Designing a minibinder against YopX

The target is the YopX protein: MRIVNKQEFYKLPKGTLFAKYEPIIFDGLCIKYQNTYNHKNEPIDYVYESLLGNVDCESSEHFGDILFEAEENGNSFKLDFDCIERDGCYDDEELFAVYEKEDVVKFIRKLNFCKSILEQE

The starting binder is: MSKEARRLIVYMQIASAGISKVSGKIRSLIEAGLPEEDADFRQELLQAYRRLAGEYADFERRFIETIAREN

The predicted pose of the binder on its target:
Amino acid sequence: MRIVNKQEFYKLPKGTLFAKYEPIIFDGLCIKYQNTYNHKNEPIDYVYESLLGNVDCESSEHFGDILFEAEENGNSFKLDFDCIERDGCYDDEELFAVYEKEDVVKFIRKLNFCKSILEQE
Amino acid sequence: MSKEARRLIVYMQIASAGISKVSGKIRSLIEAGLPEEDADFRQELLQAYRRLAGEYADFERRFIETIAREN
């Protein structure tokens, strides 16, 4: 894993797995997509999605009702893993924890273990 | 307090968290000098803010009405 500044982060390709780094906190688990650029072709922001997913809902009330039913009745609910959004944080001092190849390989191995447990039942 | 009143408080908390997130991004755009290249993004944030503020106001009104009925 590497800690990079925002200028280094903008040079990383689509598909980069990262967390926001607020020393000493790792925040989230995200996939970087394309940068956004100003009129001078300088990167100013980026697009990403959370790999943790989001509750698949249409409103704040719907979000609450899904979770109330899950808490009260054990109801299963859907996650949305395609919530691509623009970050919108214009802080040039922001830091990023970037997952490297070996980190991603280890993560996949752990997820394959989780999948194998579900397939036994 | 009734189950309905308790749920309305949670709905307000969910909407409030969304308002805080969107407001943080709006503040960041203002501090960046409201770049013209961000006009569409700014409009998306303002629309999200208005929607969430409307949701919060509706939950608050329903909460007040619910409490009034239960007294």
């Amino acid at each position: 894993m590497r800690i990079v500044n925002k200028q280094e982060f903008y040079k990383l390709p689509k598909g980069t797995l990262f967390a926001k780094y607020e020393p000493i906190i790792f925040d989230g688990l995200c996939i970087k997509y394309q940068n956004t650029y100003n009129h001078k072709n300088e990167p100013i922001d980026y697009v990403y999605e959370s790999l943790l997913g989001n509750v698949d809902c249409e409103s704040s009330e719907h979000f609450g009702d899904i979770l109330f039913e899950a808490e009260e009745n054990g109801n299963s609910f859907k996650l949305d893993f395609d919530c691509i959004e623009r970050d919108g944080c214009y802080d040039d001092e922001e830091l990023f924890a970037v997952y490297e190849k070996e980190d991603v390989v280890k993560f996949i191995r752990k997820l394959n273990f989780c999948k194998s447990i579900l397939e036994q039942e | 307090m009734s189950k309905e009143a308790r749920r309305l408080i949670v709905y307000m908390q969910i909407a409030s968290a969304g308002i805080s997130k969107v407001s943080g991004k709006i503040r960041s755009l203002i501090e960046a000098g409201l770049p013209e290249e961000d006009a569409d993004f700014r409009q998306e944030l303002l629309q999200a803010y208005r929607r969430l503020a409307g949701e919060y106001a509706d939950f608050e009104r329903r909460f007040i009405e619910t409490i009034a009925r239960e007294n």

All structures here are computed, and every statement about binding rests on a prediction of the interface rather than on a measurement.

The first variant carries R62P, and its predicted affinity is far lower than that of the starting design. R62, on the binder's second helix, forms a salt bridge with target E61, whereas proline makes no lasting contact. Smaller shifts appear elsewhere: binder K3 loses its salt bridge to target E72, for example, while binder R7 gains one to target D65. Proline removes the positive charge and also lacks the backbone NH that a helix needs, so the penalty may reflect both a lost ion pair and a distorted helix. The starting design remains the incumbent, the best design so far, on which each new variant is built.

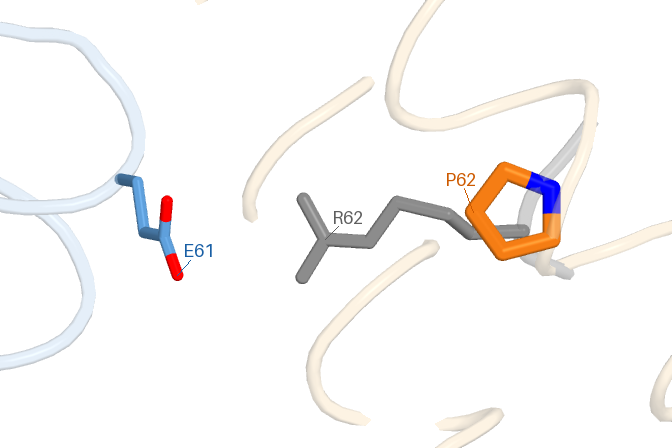
R62P beside target E61, with the old side chain in gray, the new one in orange and target residues in blue. Throughout, dashed lines are the polar contacts of just the one model drawn; the text follows the consensus of the predictions, so the two can differ.

K25I, on the first helix, scores below the incumbent. The lysine forms a salt bridge with target E85 and donates hydrogen bonds to the backbone of target R86 and D87. Isoleucine only rests against target G88. This target loop offers oxygen atoms that suit an amino group on a long, flexible arm, and a hydrocarbon contact apparently cannot make up for leaving them unpaired. K25 stays.

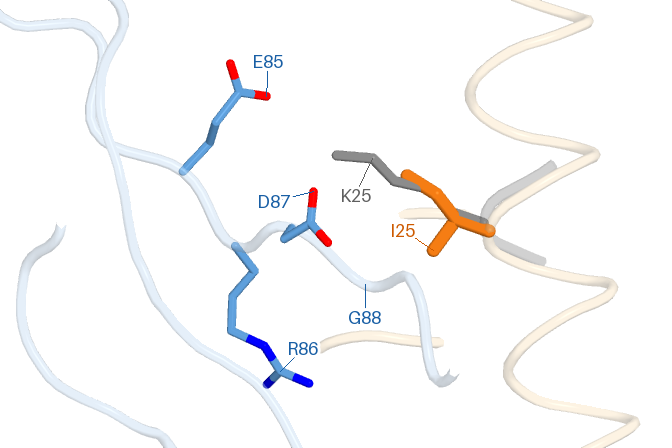
K25I with the target loop residues E85, R86, D87 and G88.

With L52I, on the second helix, predicted affinity is lower than the incumbent's. Leucine only grazes target S60, and isoleucine has no persistent contact with the target. Binder S28 also loses a hydrogen bond to the backbone of target Y90. These small changes do not clearly explain the result. Isoleucine branches closer to the backbone than leucine and may fit the helix less well. The mutation is dropped.

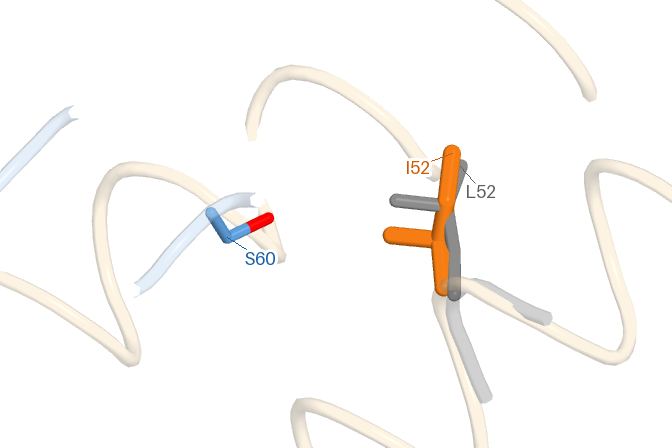
L52I near target S60.

L29M, late in the first helix, scores above the incumbent. Both leucine and methionine lie against target Y90, so the partner is unchanged. The gains come nearby, where binder K25 now packs against target D87 and G88, and binder L34 against target I44. A plausible reading is that the unbranched, flexible methionine adapts to the aromatic ring and lets this end of the binder settle closer. The L29M variant becomes the incumbent.

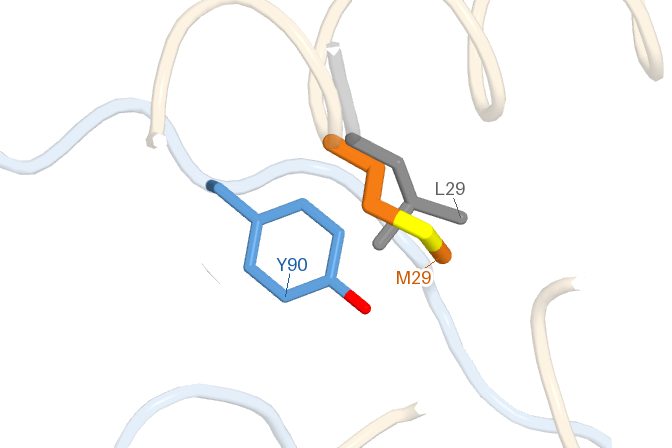
L29M against target Y90.

R7H, early in the first helix, leaves predicted affinity about the same. Arginine packs against target F68 and forms a salt bridge with target E72, and histidine keeps only the packing. At the other end of the interface, binder S28 trades target Y90 for C89, and binder L34 loses touch with target I44 and Y90. The salt bridge seems to add little, perhaps because water competes well for charges at the edge of an interface. The incumbent keeps R7.

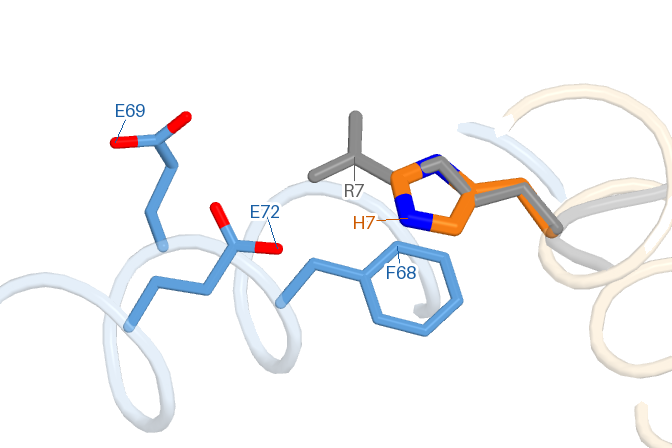
R7H with target F68, E69 and E72.

The next variant combines Y11N, K25R and L34W, and it scores far below the incumbent. The model cannot place it on the target with confidence, so only the old contacts can guide us. Binder Y11, on the first helix, spreads across target E61, G64, D65 and F68 and hydrogen bonds to D65, a surface that asparagine is probably too small to cover. Arginine at 25 keeps the charge but presents a larger group to the target loop at E85. Tryptophan adds bulk where L34, in the binder's connecting loop, meets target I44 and Y90. Any of these could be responsible, and none is kept.

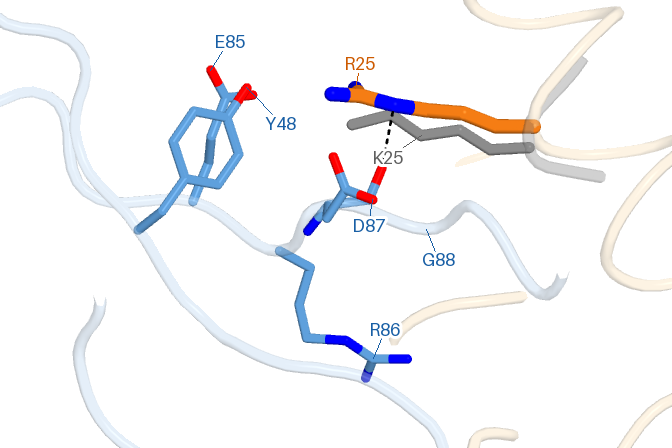
K25R with target Y48, E85, R86, D87 and G88.

Predicted affinity is far lower for E37A, D38K and E55G together. Again there is no reliable model of the complex. In the incumbent's loop, E37 lies against target N38 and H39 and hydrogen bonds to H39, while D38 forms a salt bridge with target R86 and a hydrogen bond with target Y90. Alanine removes a polar group, and lysine would put a positive charge beside the target's arginine. Glycine at 55 gives up hydrogen bonds to target S60 and may loosen the second helix. This variant cannot separate those costs, and the incumbent stands.

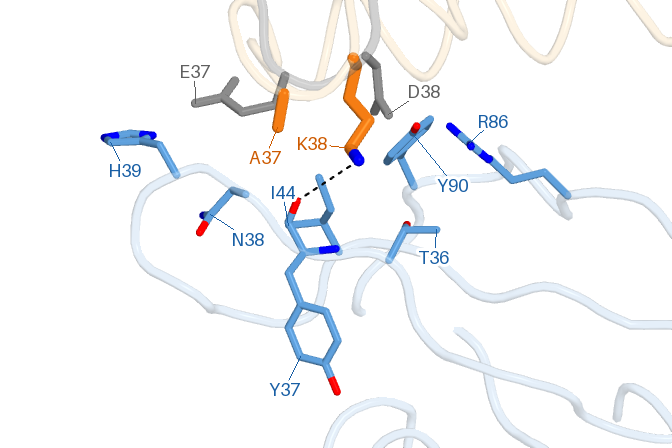
D38K and E37A with nearby target residues, including N38, H39, R86 and Y90.

E55P alone scores far below the incumbent. Binder E55 hydrogen bonds to both the side chain and the backbone of target S60, and with proline no convincing bound arrangement emerges. Proline cannot reproduce the glutamate's bonds, and it sits poorly in the middle of a helix. This result alone does not say which matters more. E55 is retained.

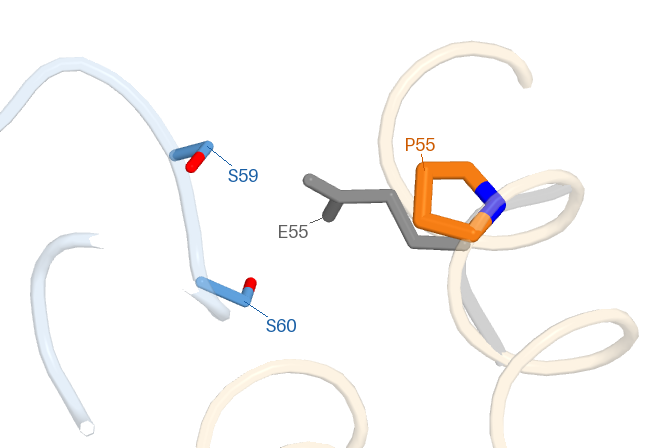
E55P near target S59 and S60.

For the combination of I14E, K25H and R62H, predicted affinity is far lower, and the binder's position on the target becomes uncertain. Binder I14, on the first helix, packs against target S60 and F63, so glutamate would bring a charge to a largely nonpolar contact. Histidine is shorter than lysine or arginine and mostly uncharged at neutral pH. It is therefore an unlikely substitute in the salt bridges from binder K25 to target E85 and from binder R62 to target E61. The blame cannot be assigned to one mutation, and all three are discarded.

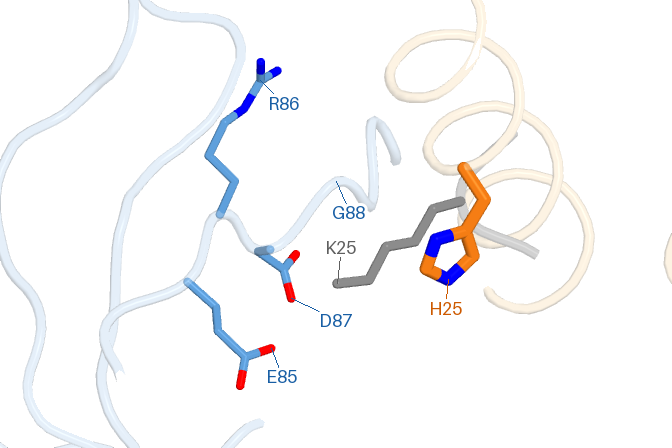
K25H with target E85, R86, D87 and G88.

E55A also scores far below the incumbent. The glutamate's hydrogen bonds to target S60 are impossible for alanine, and the model again finds no dependable placement. Unlike proline and glycine, alanine is very comfortable in a helix, so backbone disruption is an unlikely explanation here. What all three replacements share is the loss of the carboxylate, which suggests that its hold on S60 anchors the complex. The incumbent is unchanged.

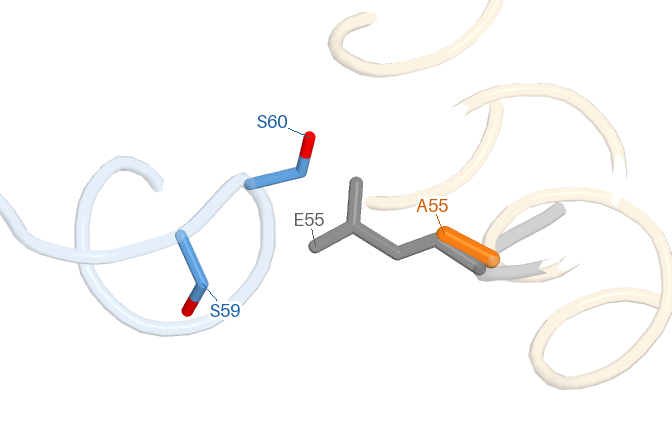
E55A near target S59 and S60.

K3V, L34E and F41G, made together, give a far lower predicted affinity. None of the new residues keeps a regular contact with the target. Valine gives up the salt bridge from binder K3, near the start of the first helix, to target E72. Glutamate replaces the leucine that packs against target I44 and Y90. Glycine removes the ring of binder F41, on the second helix, from target R86 and G88. Binder E37 also stops packing against target H39. Stripping nonpolar surface from this end of the interface is a likely cause, though no mutation is tested separately. None is carried forward.

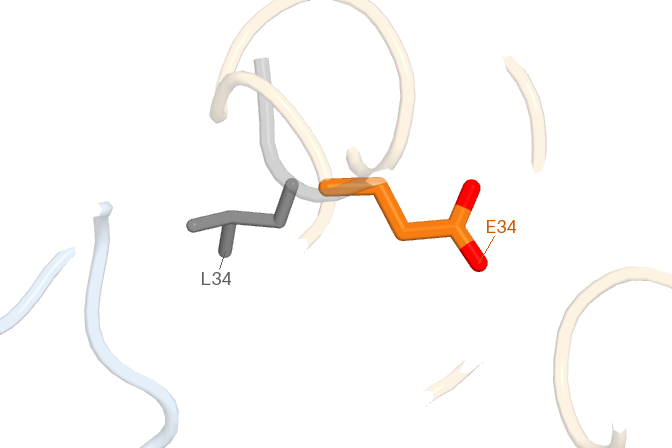
L34E, with the old binder laid onto the new pose and no target residue close enough to be drawn.

A variant with S20D, R27V and A39P scores above the incumbent. None of these positions is in sustained contact with the target, before or after, and the only change at the interface is that binder D38 loses its hydrogen bond to target Y90. The contacts therefore do not explain the gain. Positions 20 and 27 lie on the first helix, and 39 is at the start of the second, where proline is often well tolerated and may stiffen the junction with the loop. That is only a possibility, since the mutations arrive together. All three join L29M in the new incumbent.

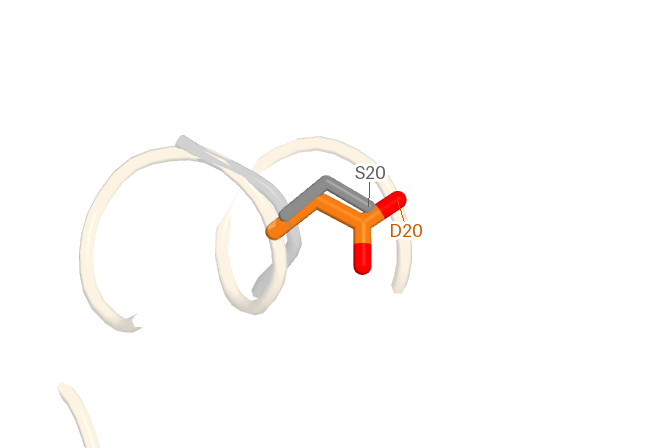
S20D, with no target residue close enough to be drawn.

Predicted affinity is essentially unchanged by R7H, I30V and R42Y together. Histidine again keeps the contact with target F68 and gives up the salt bridge to target E72. Position 30 on the first helix and position 42 on the second make no stable contact with the target in either form. With no clear gain, the incumbent holds.

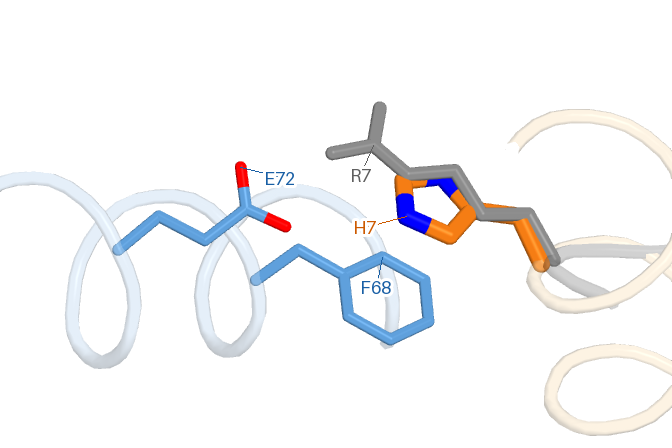
R7H with target F68 and E72.

R7H on its own, now in the newer incumbent, scores about level with it. As before, the packing against target F68 survives and the salt bridge to target E72 does not, while binder S28 gains some packing against target C89. The repeated result supports the view that this ion pair is dispensable, although histidine offers no advantage and is not adopted.

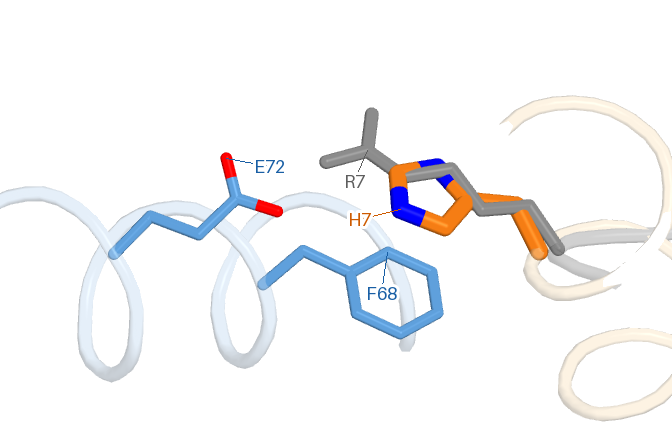
R7H beside target F68 and E72.

Q13E makes no appreciable difference to predicted affinity. Neither glutamine nor glutamate at this first-helix position engages the target consistently. The added negative charge is presumably tolerated because it stays clear of the interface. Q13 remains.

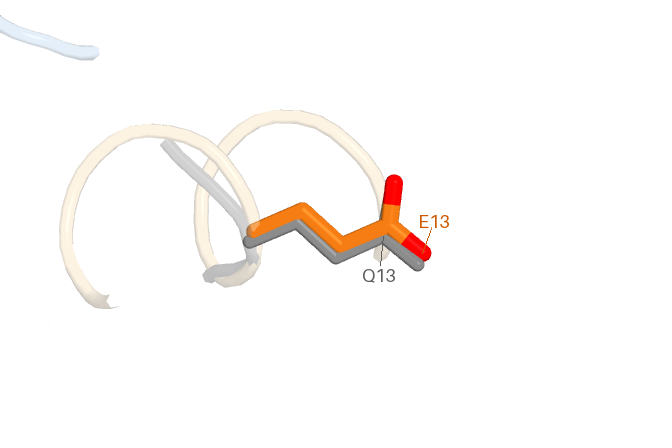
Q13E, with no target residue near enough to be shown.

A15L, also on the first helix, scores far below the incumbent. Alanine just brushes target S60, and leucine packs against it. Meanwhile, binder I14 loses its packing with S60, binder Y11 loses its packing with target D65, and binder E55 loses its hydrogen bond to the S60 backbone. The larger side chain appears to act as a wedge, showing how a new contact can cost better ones around it. Alanine stays.

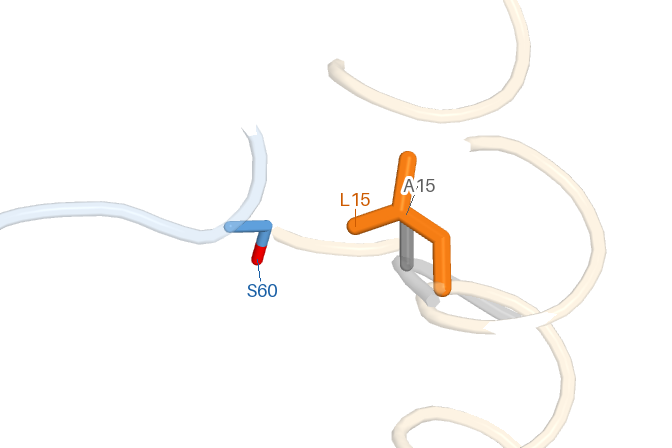
A15L against target S60.

With R42Y alone, predicted affinity stays roughly where it is. Neither arginine nor tyrosine at this second-helix position holds a contact with the target, consistent with the neutral result when this mutation accompanied R7H and I30V. The incumbent is retained.

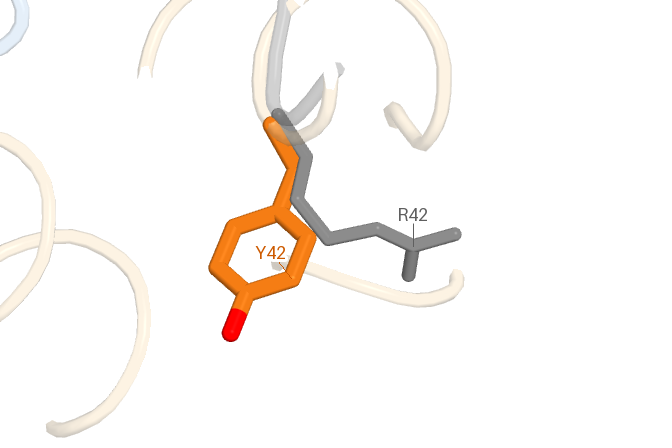
R42Y, with no target residue close enough to be drawn.

The best design overall carries S20D, R27V, L29M and A39P. It scores far above the starting design, and its interface is predicted with confidence.

Its sequence is: MSKEARRLIVYMQIASAGIDKVSGKIVSMIEAGLPEEDPDFRQELLQAYRRLAGEYADFERRFIETIAREN

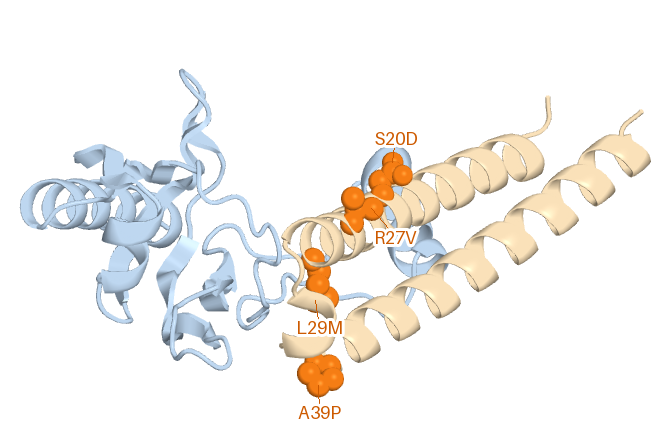
The whole final complex, with the target in pale blue, the binder in pale orange and the side chains that differ from the start as orange spheres.

The predictions favor a binder that engages two regions of YopX. At the target helix that includes S60 through F68, they favor glutamate at binder position 55 to hydrogen bond with S60, and a small residue at 15 that leaves room for it. Around these, binder V10, Y11, I14 and F59 supply nonpolar and aromatic surface, and R62 pairs with target E61, although their individual contributions are less well established. Binder position 7 can meet target F68 with either arginine or histidine.

At the target loop from E85 to Y90, the predictions favor lysine at binder position 25 for E85 and the neighboring backbone, and methionine over leucine at 29 against Y90. The best design also keeps K21 paired with target E85, D38 paired with target R86, E37 bonded to target H39, and nonpolar L34 and F41 around target Y90. The changes to avoid are removing the carboxylate at 55, adding bulk at 15, placing isoleucine at 25 or 52, putting proline within the body of the second helix, and replacing several contact residues at once. Positions away from the interface appear more tolerant, and changes there can raise predicted affinity without adding a contact.